# Side-chain swaps in a minibinder for a plasmid stabilization protein

The starting design is a 68-residue minibinder that rests its second helix against a plasmid stabilization system protein from a mine drainage metagenome. All structures and outcomes here are computed predictions, untested by experiment.

Target sequence, possibly a single domain: MATLRFTAPAREDLRALYAFIAADGPDRARTFAEKIYARCMLLTTHPLAGRARPEFSFVDQGLRSLPVRPIIVFYRYDELLDVVDIVRVVDGRRDLHTLFAD

Starting binder: KKRLKVVVDPNGNAKVVGVVTEDGEEEEVESAKEEASEYEIQQAIFLAQLQFPPSKDGKTRTFYAPFN

Folding the sequences together gives this model.
Amino acid sequence: MATLRFTAPAREDLRALYAFIAADGPDRARTFAEKIYARCMLLTTHPLAGRARPEFSFVDQGLRSLPVRPIIVFYRYDELLDVVDIVRVVDGRRDLHTLFAD
Amino acid sequence: KKRLKVVVDPNGNAKVVGVVTEDGEEEEVESAKEEASEYEIQQAIFLAQLQFPPSKDGKTRTFYAPFN
Repeated sequence: MATLRFTAPAREDLRALYAFIAADGPDRARTFAEKIYARCMLLTTHPLAGRARPEFSFVDQGLRSLPVRPIIVFYRYDELLDVVDIVRVVDGRRDLHTLFAD
Repeated sequence: KKRLKVVVDPNGNAKVVGVVTEDGEEEEVESAKEEASEYEIQQAIFLAQLQFPPSKDGKTRTFYAPFN
């Protein structure tokens, strides 16, 4: 099993999403967080399950995405270290180019 | 139902410190490792860290996660 890590930007994304959903209902925020965690844990055994995103390679080499609708989890897999790094967790309805703009 | 006791430090970092019974008795962290799966432990830590960001008042926070 790969080691699962969350980068600082990914943790900030998750806290912001959690807080936003919790304003509507704490149970919904908990369900959201549990669902995201479960999907991320699947990457520790299937690190290539997500879609490769070479169109964003200028930002992050080896970037992949895994949908958890309406959310997209962006991650990379370091094969040498056997590490899955969760890079960003974002609403997939927004313009993704603005997310990775320099 | 038993609950994992998770402590979140002022920087927002969480760790499981024990198990709490329905009667409110606390069991040591070694019991948590025997009674809860690694998945349940890590999920509780993850959830606690989302709910309890870094604290302005320097206080630790406690989070309880049911399991089984």

The site is mostly helical, with target F6 contributed by a strand. Along the binder's helix, Y39 lies against target Y37 and M41, and Q43 against target Y37. Binder F46 reaches target F6, L14, A33 and Y37, while L47 meets target A33 and E34. Farther on, the backbone of binder Q49 hydrogen-bonds to target R15, L50 contacts target L14 and Y18, and Q51 both touches and hydrogen-bonds to target Y18.

Every swap is in the binder. Each trial is built on and compared with the current lead, initially the starting design.

## Trial 1: L47V

L47V is predicted to strengthen binding. Leucine presses on target A33 and E34, whereas the shorter valine only grazes those residues and target R30. Binder Q43 also comes to rest against target E34, so less bulk may let the helix settle more comfortably. This variant becomes the current lead.

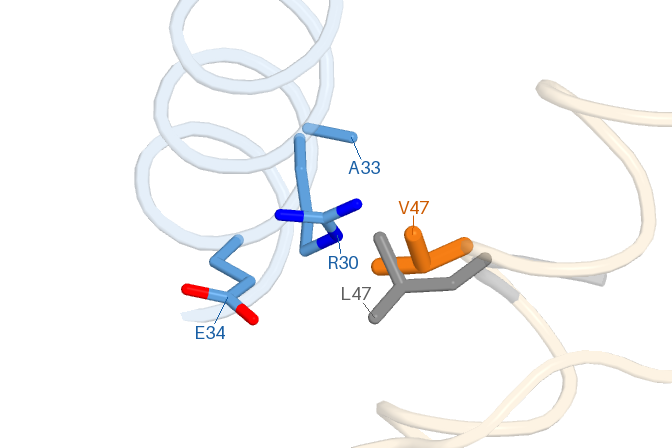
L47V beside target R30, A33 and E34, with the old side chain gray, the new one orange and target residues blue. These views use one predicted model apiece and draw its polar contacts as dashes; the text counts only contacts that most of the models share.

## Trial 2: V47A, Q51L, F63L

With V47A, Q51L and F63L, predicted binding is far weaker, and no reliable pose emerges. Alanine shortens position 47 further, and leucine cannot make Q51's hydrogen bond to target Y18. Binder F63, on the fourth strand, has no stable target contact in the current lead. The loss cannot be assigned to one swap, and all are dropped.

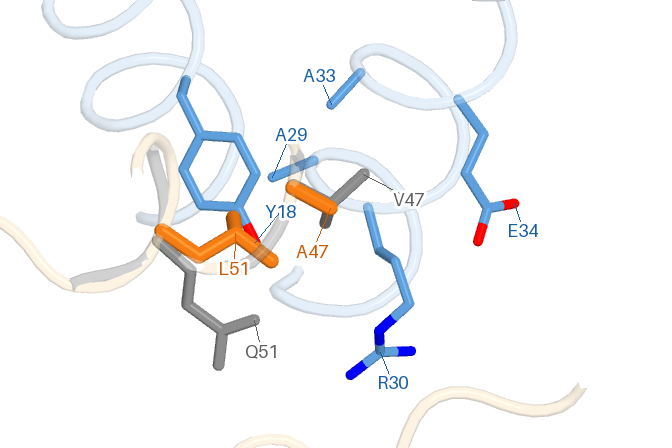
Q51L and V47A laid onto the earlier design's pose, near target Y18, R30, A33 and E34.

## Trial 3: Q43K, V47W, L50I

Q43K, V47W and L50I together are predicted to weaken binding. Lysine stays against target E34 and Y37, and isoleucine against target L14 and Y18. The large tryptophan spreads over target Y18, R30, A33 and E34, while binder Q51 loses its contact and hydrogen bond with target Y18. Tryptophan may be crowding it out, and new contacts with target Y37 and R11 do not compensate. The current lead stands.

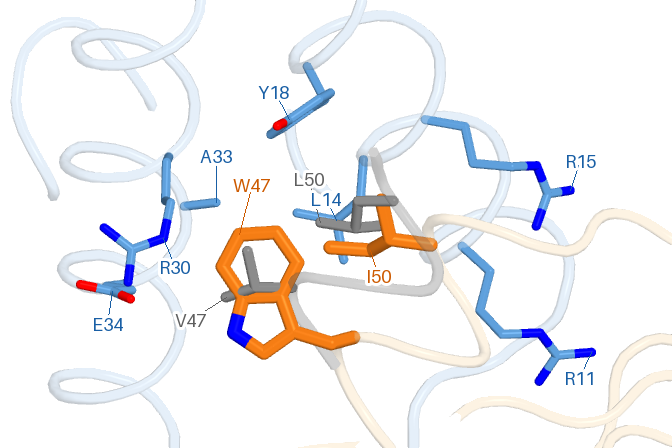
L50I and V47W among target L14, Y18, R30, A33 and E34.

## Trial 4: Y39A, F46Y

The variant with Y39A and F46Y is predicted to bind worse. Alanine hardly reaches target Y37 and M41, which the tyrosine ring covers, and binder Q43 no longer rests on target E34. Y46 keeps phenylalanine's partners and adds a hydrogen bond to the backbone of target A33. Either the missing ring at 39 or a hydroxyl in a largely nonpolar pocket could be the cost. Neither swap is kept.

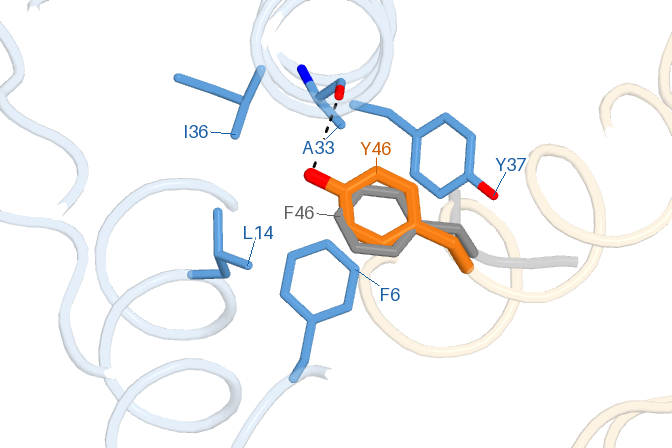
F46Y with target F6, L14, A33, I36 and Y37.

## Trial 5: Q43M

Q43M is predicted to be harmless, with no clear gain. Methionine lies against target E34 and Y37 as glutamine does, but lacks its hydrogen bond to the backbone of target E34. That bond appears dispensable, or extra nonpolar contact offsets its loss. The current lead is unchanged.

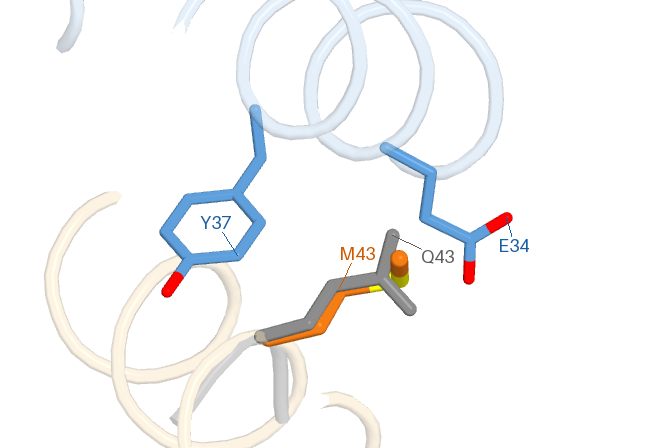
Q43M next to target E34 and Y37.

## Trial 6: Q43K

With Q43K alone, the modelled interaction gets stronger. Lysine also gives up the hydrogen bond while staying against target E34 and Y37. Unlike methionine, it brings a positive charge near the target's glutamate, a plausible advantage even though no salt bridge is seen. The setback in trial 3 therefore probably comes from its other swaps. Q43K joins L47V in the current lead.

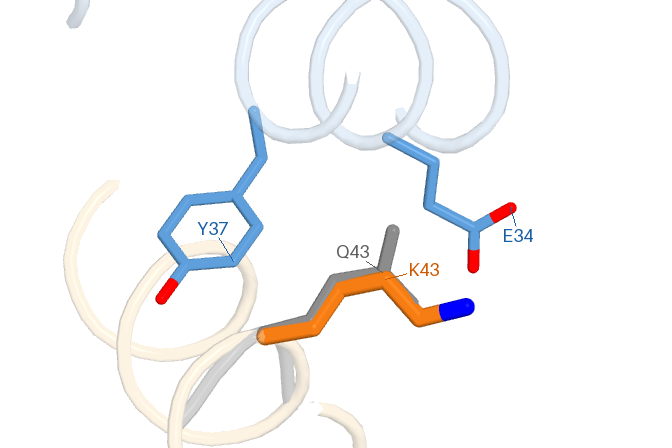
Q43K next to target E34 and Y37.

## Trial 7: E28S, Q42E, K43Q

E28S, Q42E and K43Q are predicted to be very harmful together, leaving no dependable pose. Binder E28 is a loop residue without a lasting target contact, and Q42 only brushes target Y37. Removing the lysine and adding a glutamate makes the helix more negative, which may suit the area around target E34 poorly. K43Q alone is an unlikely explanation, since earlier designs dock with glutamine there. The swaps are discarded.

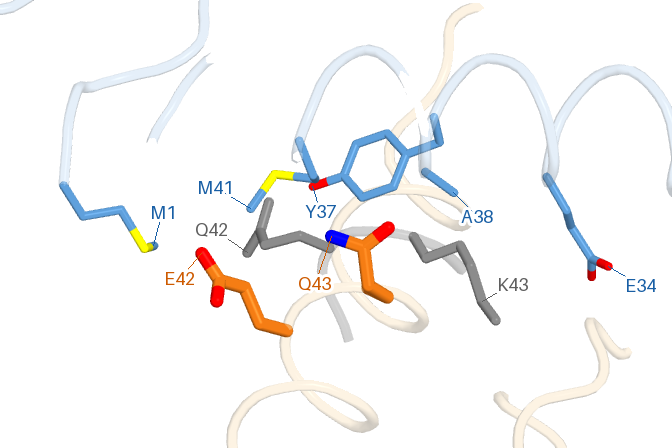
K43Q and Q42E laid onto the earlier design's pose, near target E34, Y37, A38 and M41.

## Trial 8: V47P, Q51V, D57S

For V47P, Q51V and D57S, predicted binding is much weaker. Proline contacts target R30 and E34 as well as valine's partner A33, but it lacks a backbone NH and tends to distort helices. V51 still touches target Y18, without the hydrogen bonds that Q51 makes to target Y18 and R30 in the current lead. Loop position 57 stays clear of the target. Helix strain is a plausible cause, and none of the swaps carries forward.

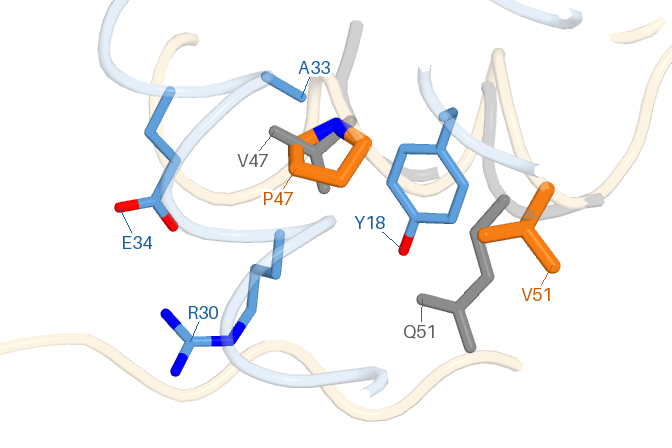
V47P and Q51V with target Y18, R30, A33 and E34.

## Trial 9: E35A, Q51A

The pair E35A and Q51A is predicted to bind better. Position 35, in the first helix, has no stable target contact either way. A51 keeps touching target Y18 and gives up glutamine's hydrogen bonds, so those bonds are evidently not essential. Binder V47 gains contact with target R30 and E34, and binder P66 with target R30. A small, helix-friendly residue may allow a closer fit, though E35A could also contribute. Both enter the current lead.

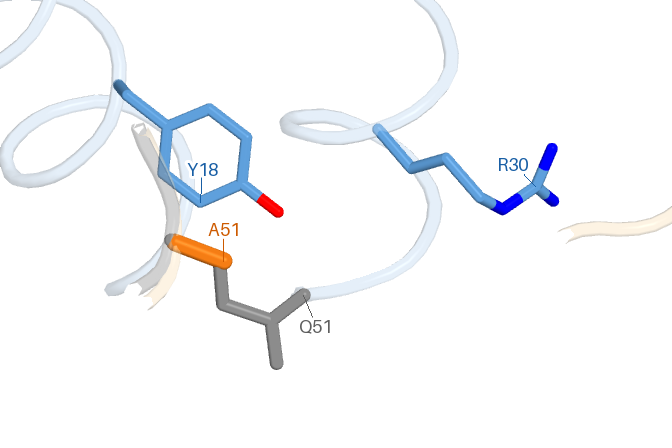
Q51A beside target Y18 and R30.

## Trial 10: F46L

F46L is predicted to weaken binding. Leucine retains target F6 and Y37 but loses phenylalanine's reach to target L14 and A33, and binder V47 slips off target E34. Binder P53 gains contact with target R15, to no net benefit. This lone swap suggests that the pocket needs the broad aromatic ring to fill it, and F46 stays.

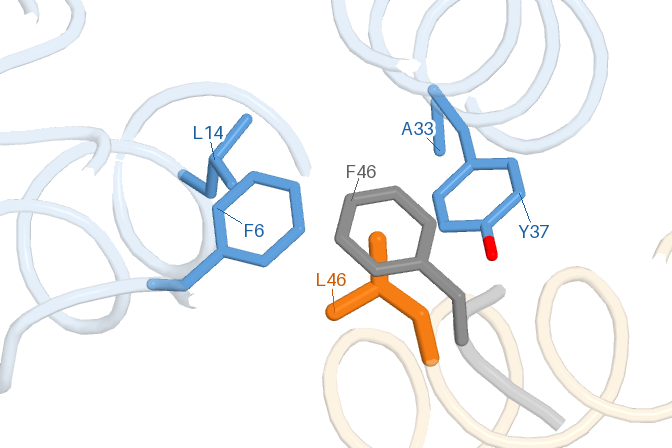
F46L among target F6, L14, A33 and Y37.

## Trial 11: G24D

G24D leaves predicted binding about the same. Neither glycine nor aspartate makes a lasting target contact from this spot in the third strand, which fits the lack of effect. The current lead keeps G24.

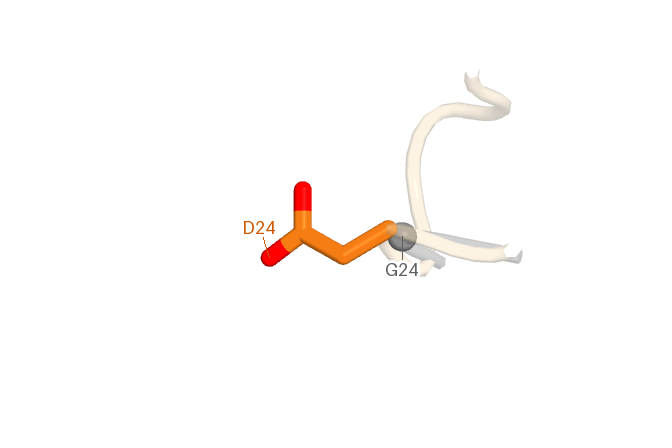
G24D, with no target residue close enough to be drawn.

## Trial 12: Y39I, A51V

With Y39I and A51V, the modelled interaction gets far weaker. Isoleucine holds target Y37 but loses tyrosine's contact with target M41. Valine still meets target Y18, yet binder V47 leaves target A33 and E34, and binder F63 leaves target R30, which it touches in the current lead. Both new side chains branch close to the backbone and may disturb how the helix sits. Neither is adopted.

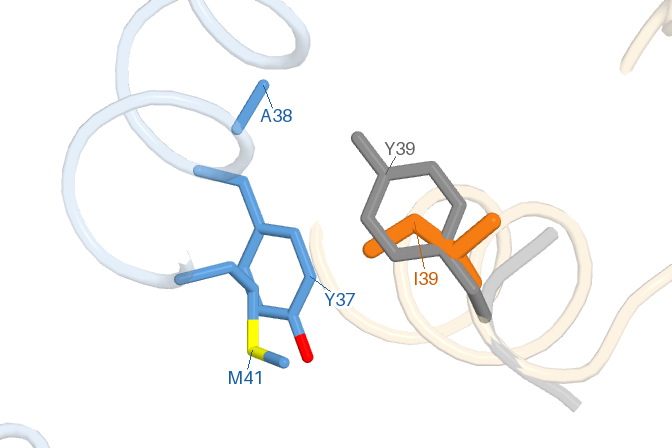
Y39I near target Y37, A38 and M41.

## Trial 13: F63Y

F63Y is predicted to be roughly neutral. Phenylalanine rests against target R30, whereas tyrosine only skims it, and binder V47 loses contact with target E34. These peripheral contacts seem to tolerate some loosening. F63 remains in the current lead.

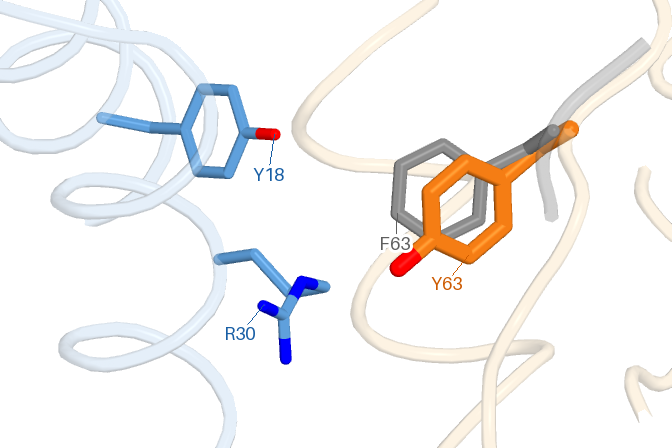
F63Y near target Y18 and R30.

## Trial 14: Y39F, Q42V, F46V

Combining Y39F, Q42V and F46V is predicted to weaken binding greatly, and the binder finds no convincing pose. Position 39 loses only its hydroxyl, while valines replace a light contact with target Y37 at 42 and the pocket-filling ring at 46. Given the result for leucine, the still smaller V46 is a likely contributor, though it is not isolated here. The current lead stands.

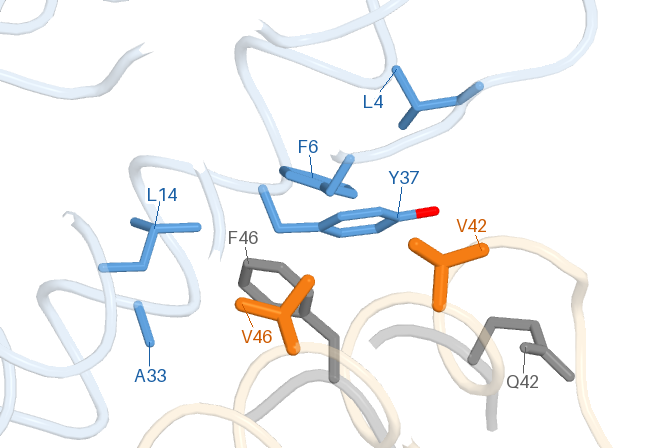
F46V and Q42V laid onto the earlier design's pose, near target F6, L14, A33 and Y37.

## Trial 15: A51I, P53V

The A51I and P53V variant is predicted to bind far worse. Isoleucine keeps alanine's contact with target Y18, and valine, like the loop proline it replaces, just grazes target R15. Binder Q49 gains a backbone hydrogen bond to target R15, but binder L50 loses its contact there, and V47 leaves target R30 and E34. Bulk at 51 may lever the helix away, or the loop may need proline's rigidity. Both swaps are set aside.

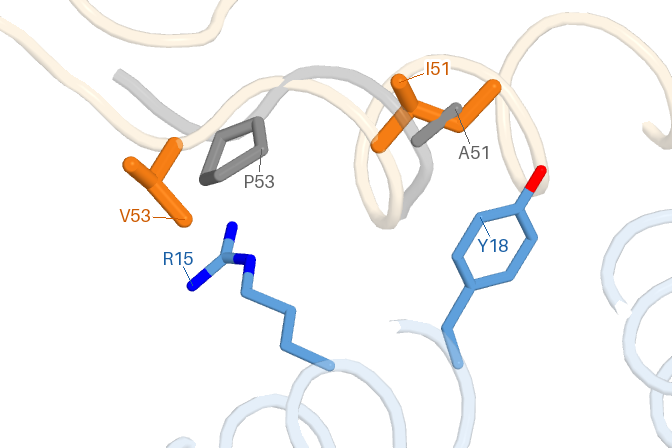
A51I and P53V beside target R15 and Y18.

## Trial 16: Q42M, F46M, L50I

Predicted binding is weaker with Q42M, F46M and L50I. M42 remains marginal at target Y37, and I50 keeps leucine's contacts with target L14, R15 and Y18. The clearest change is at 46, where methionine holds target Y37 but loses target F6, L14 and A33. Binder V47 also leaves target R30. An underfilled pocket is again the likely problem, and the current lead is retained.

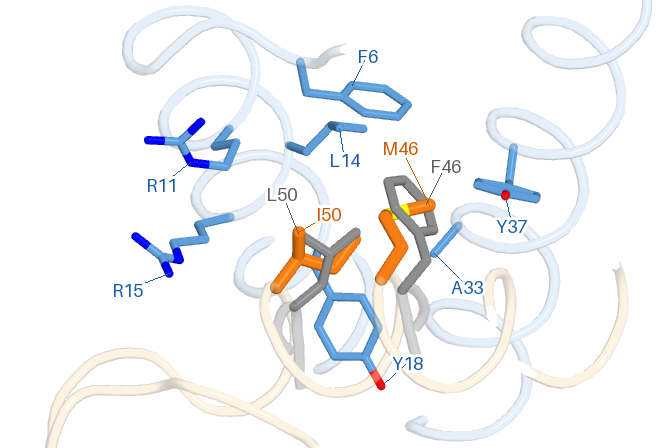
L50I and F46M with target F6, L14, R15, Y18, A33 and Y37.

## Trial 17: E27H, S31K, E40T

E27H, S31K and E40T are jointly predicted to be helpful. They sit in the third strand, first helix and second helix respectively, and none has a stable target contact before or after. Contacts therefore do not explain the gain, though the acidic binder becomes less negative, which might help its fold or its approach to the target. All three enter the current lead.

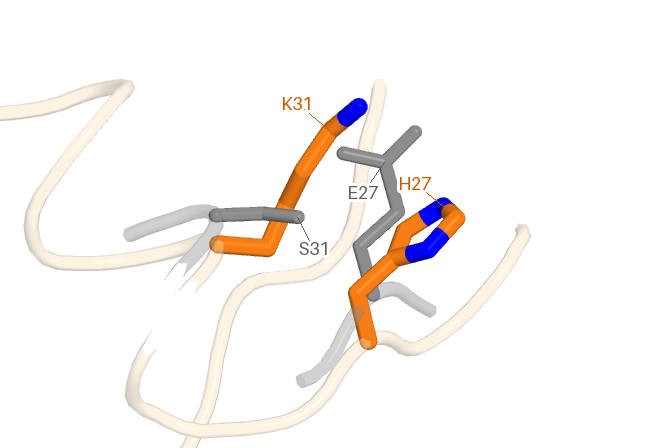
E27H and S31K, with no target residue close enough to be drawn.

## Trial 18: Y39F, F46Y, L50K

With Y39F, F46Y and L50K, the modelled interaction gets much weaker and has no trustworthy pose. A hydroxyl leaves position 39 and another enters the pocket at 46. Lysine replaces a leucine lying against target L14, R15 and Y18, putting positive charge by a nonpolar patch and an arginine. That mismatch could be costly, but the swaps' effects cannot be separated. None is kept.

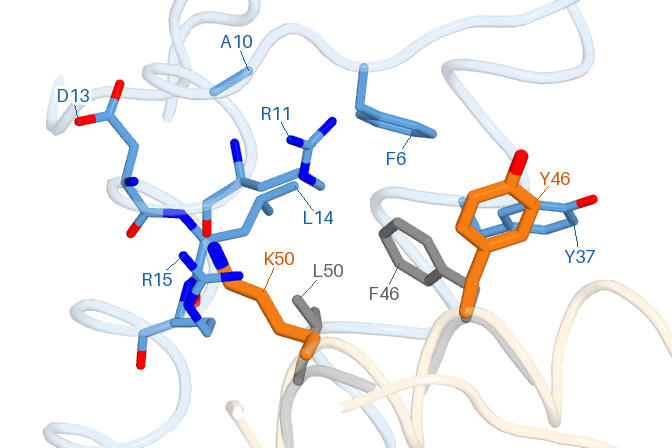
F46Y and L50K laid onto the earlier design's pose, near target F6, R11, L14, R15 and Y37.

## The resulting design

The best design overall comes from trial 17 and carries E27H, S31K, E35A, E40T, Q43K, L47V and Q51A. It is predicted to bind far better than the starting design, with a confidently modelled interface.

Final binder: KKRLKVVVDPNGNAKVVGVVTEDGEEHEVEKAKEAASEYTIQKAIFVAQLAFPPSKDGKTRTFYAPFN

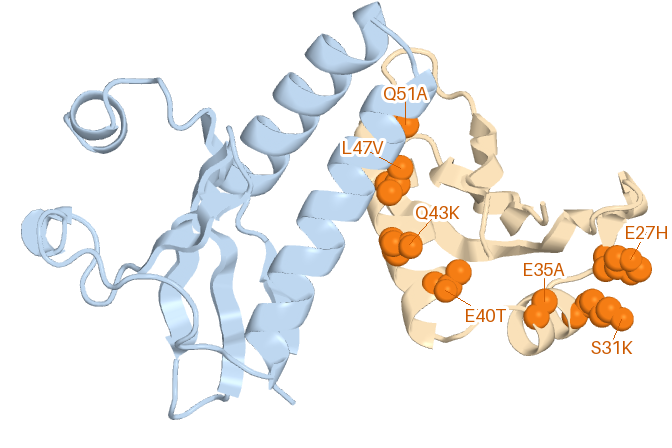
The whole final complex, with the target pale blue, the binder pale orange and side chains that differ from the start as orange spheres.

## What this target wants from a binder

The predictions favor a helix anchored by phenylalanine at 46, filling the pocket of target F6, L14, A33 and Y37. On either side, they favor keeping binder Y39 over target Y37 and M41, and binder L50 against target L14, R15 and Y18, although these positions change only alongside others.

Single swaps support lysine at binder position 43, beside target E34 and Y37, and a compact valine at 47, facing target R30 and A33. Alanine is favored at 51 against target Y18, and a less acidic surface may help, but both inferences rest on combined swaps. Binder F63 and P66 add peripheral contact with target R30.

The predictions argue most directly against shrinking F46. More tentatively, they disfavor tryptophan or proline at 47, larger nonpolar residues at 51, losing the ring at 39, and charge at 50. Overall, they favor a snug fit of the helix over extra bulk or additional hydrogen bonds.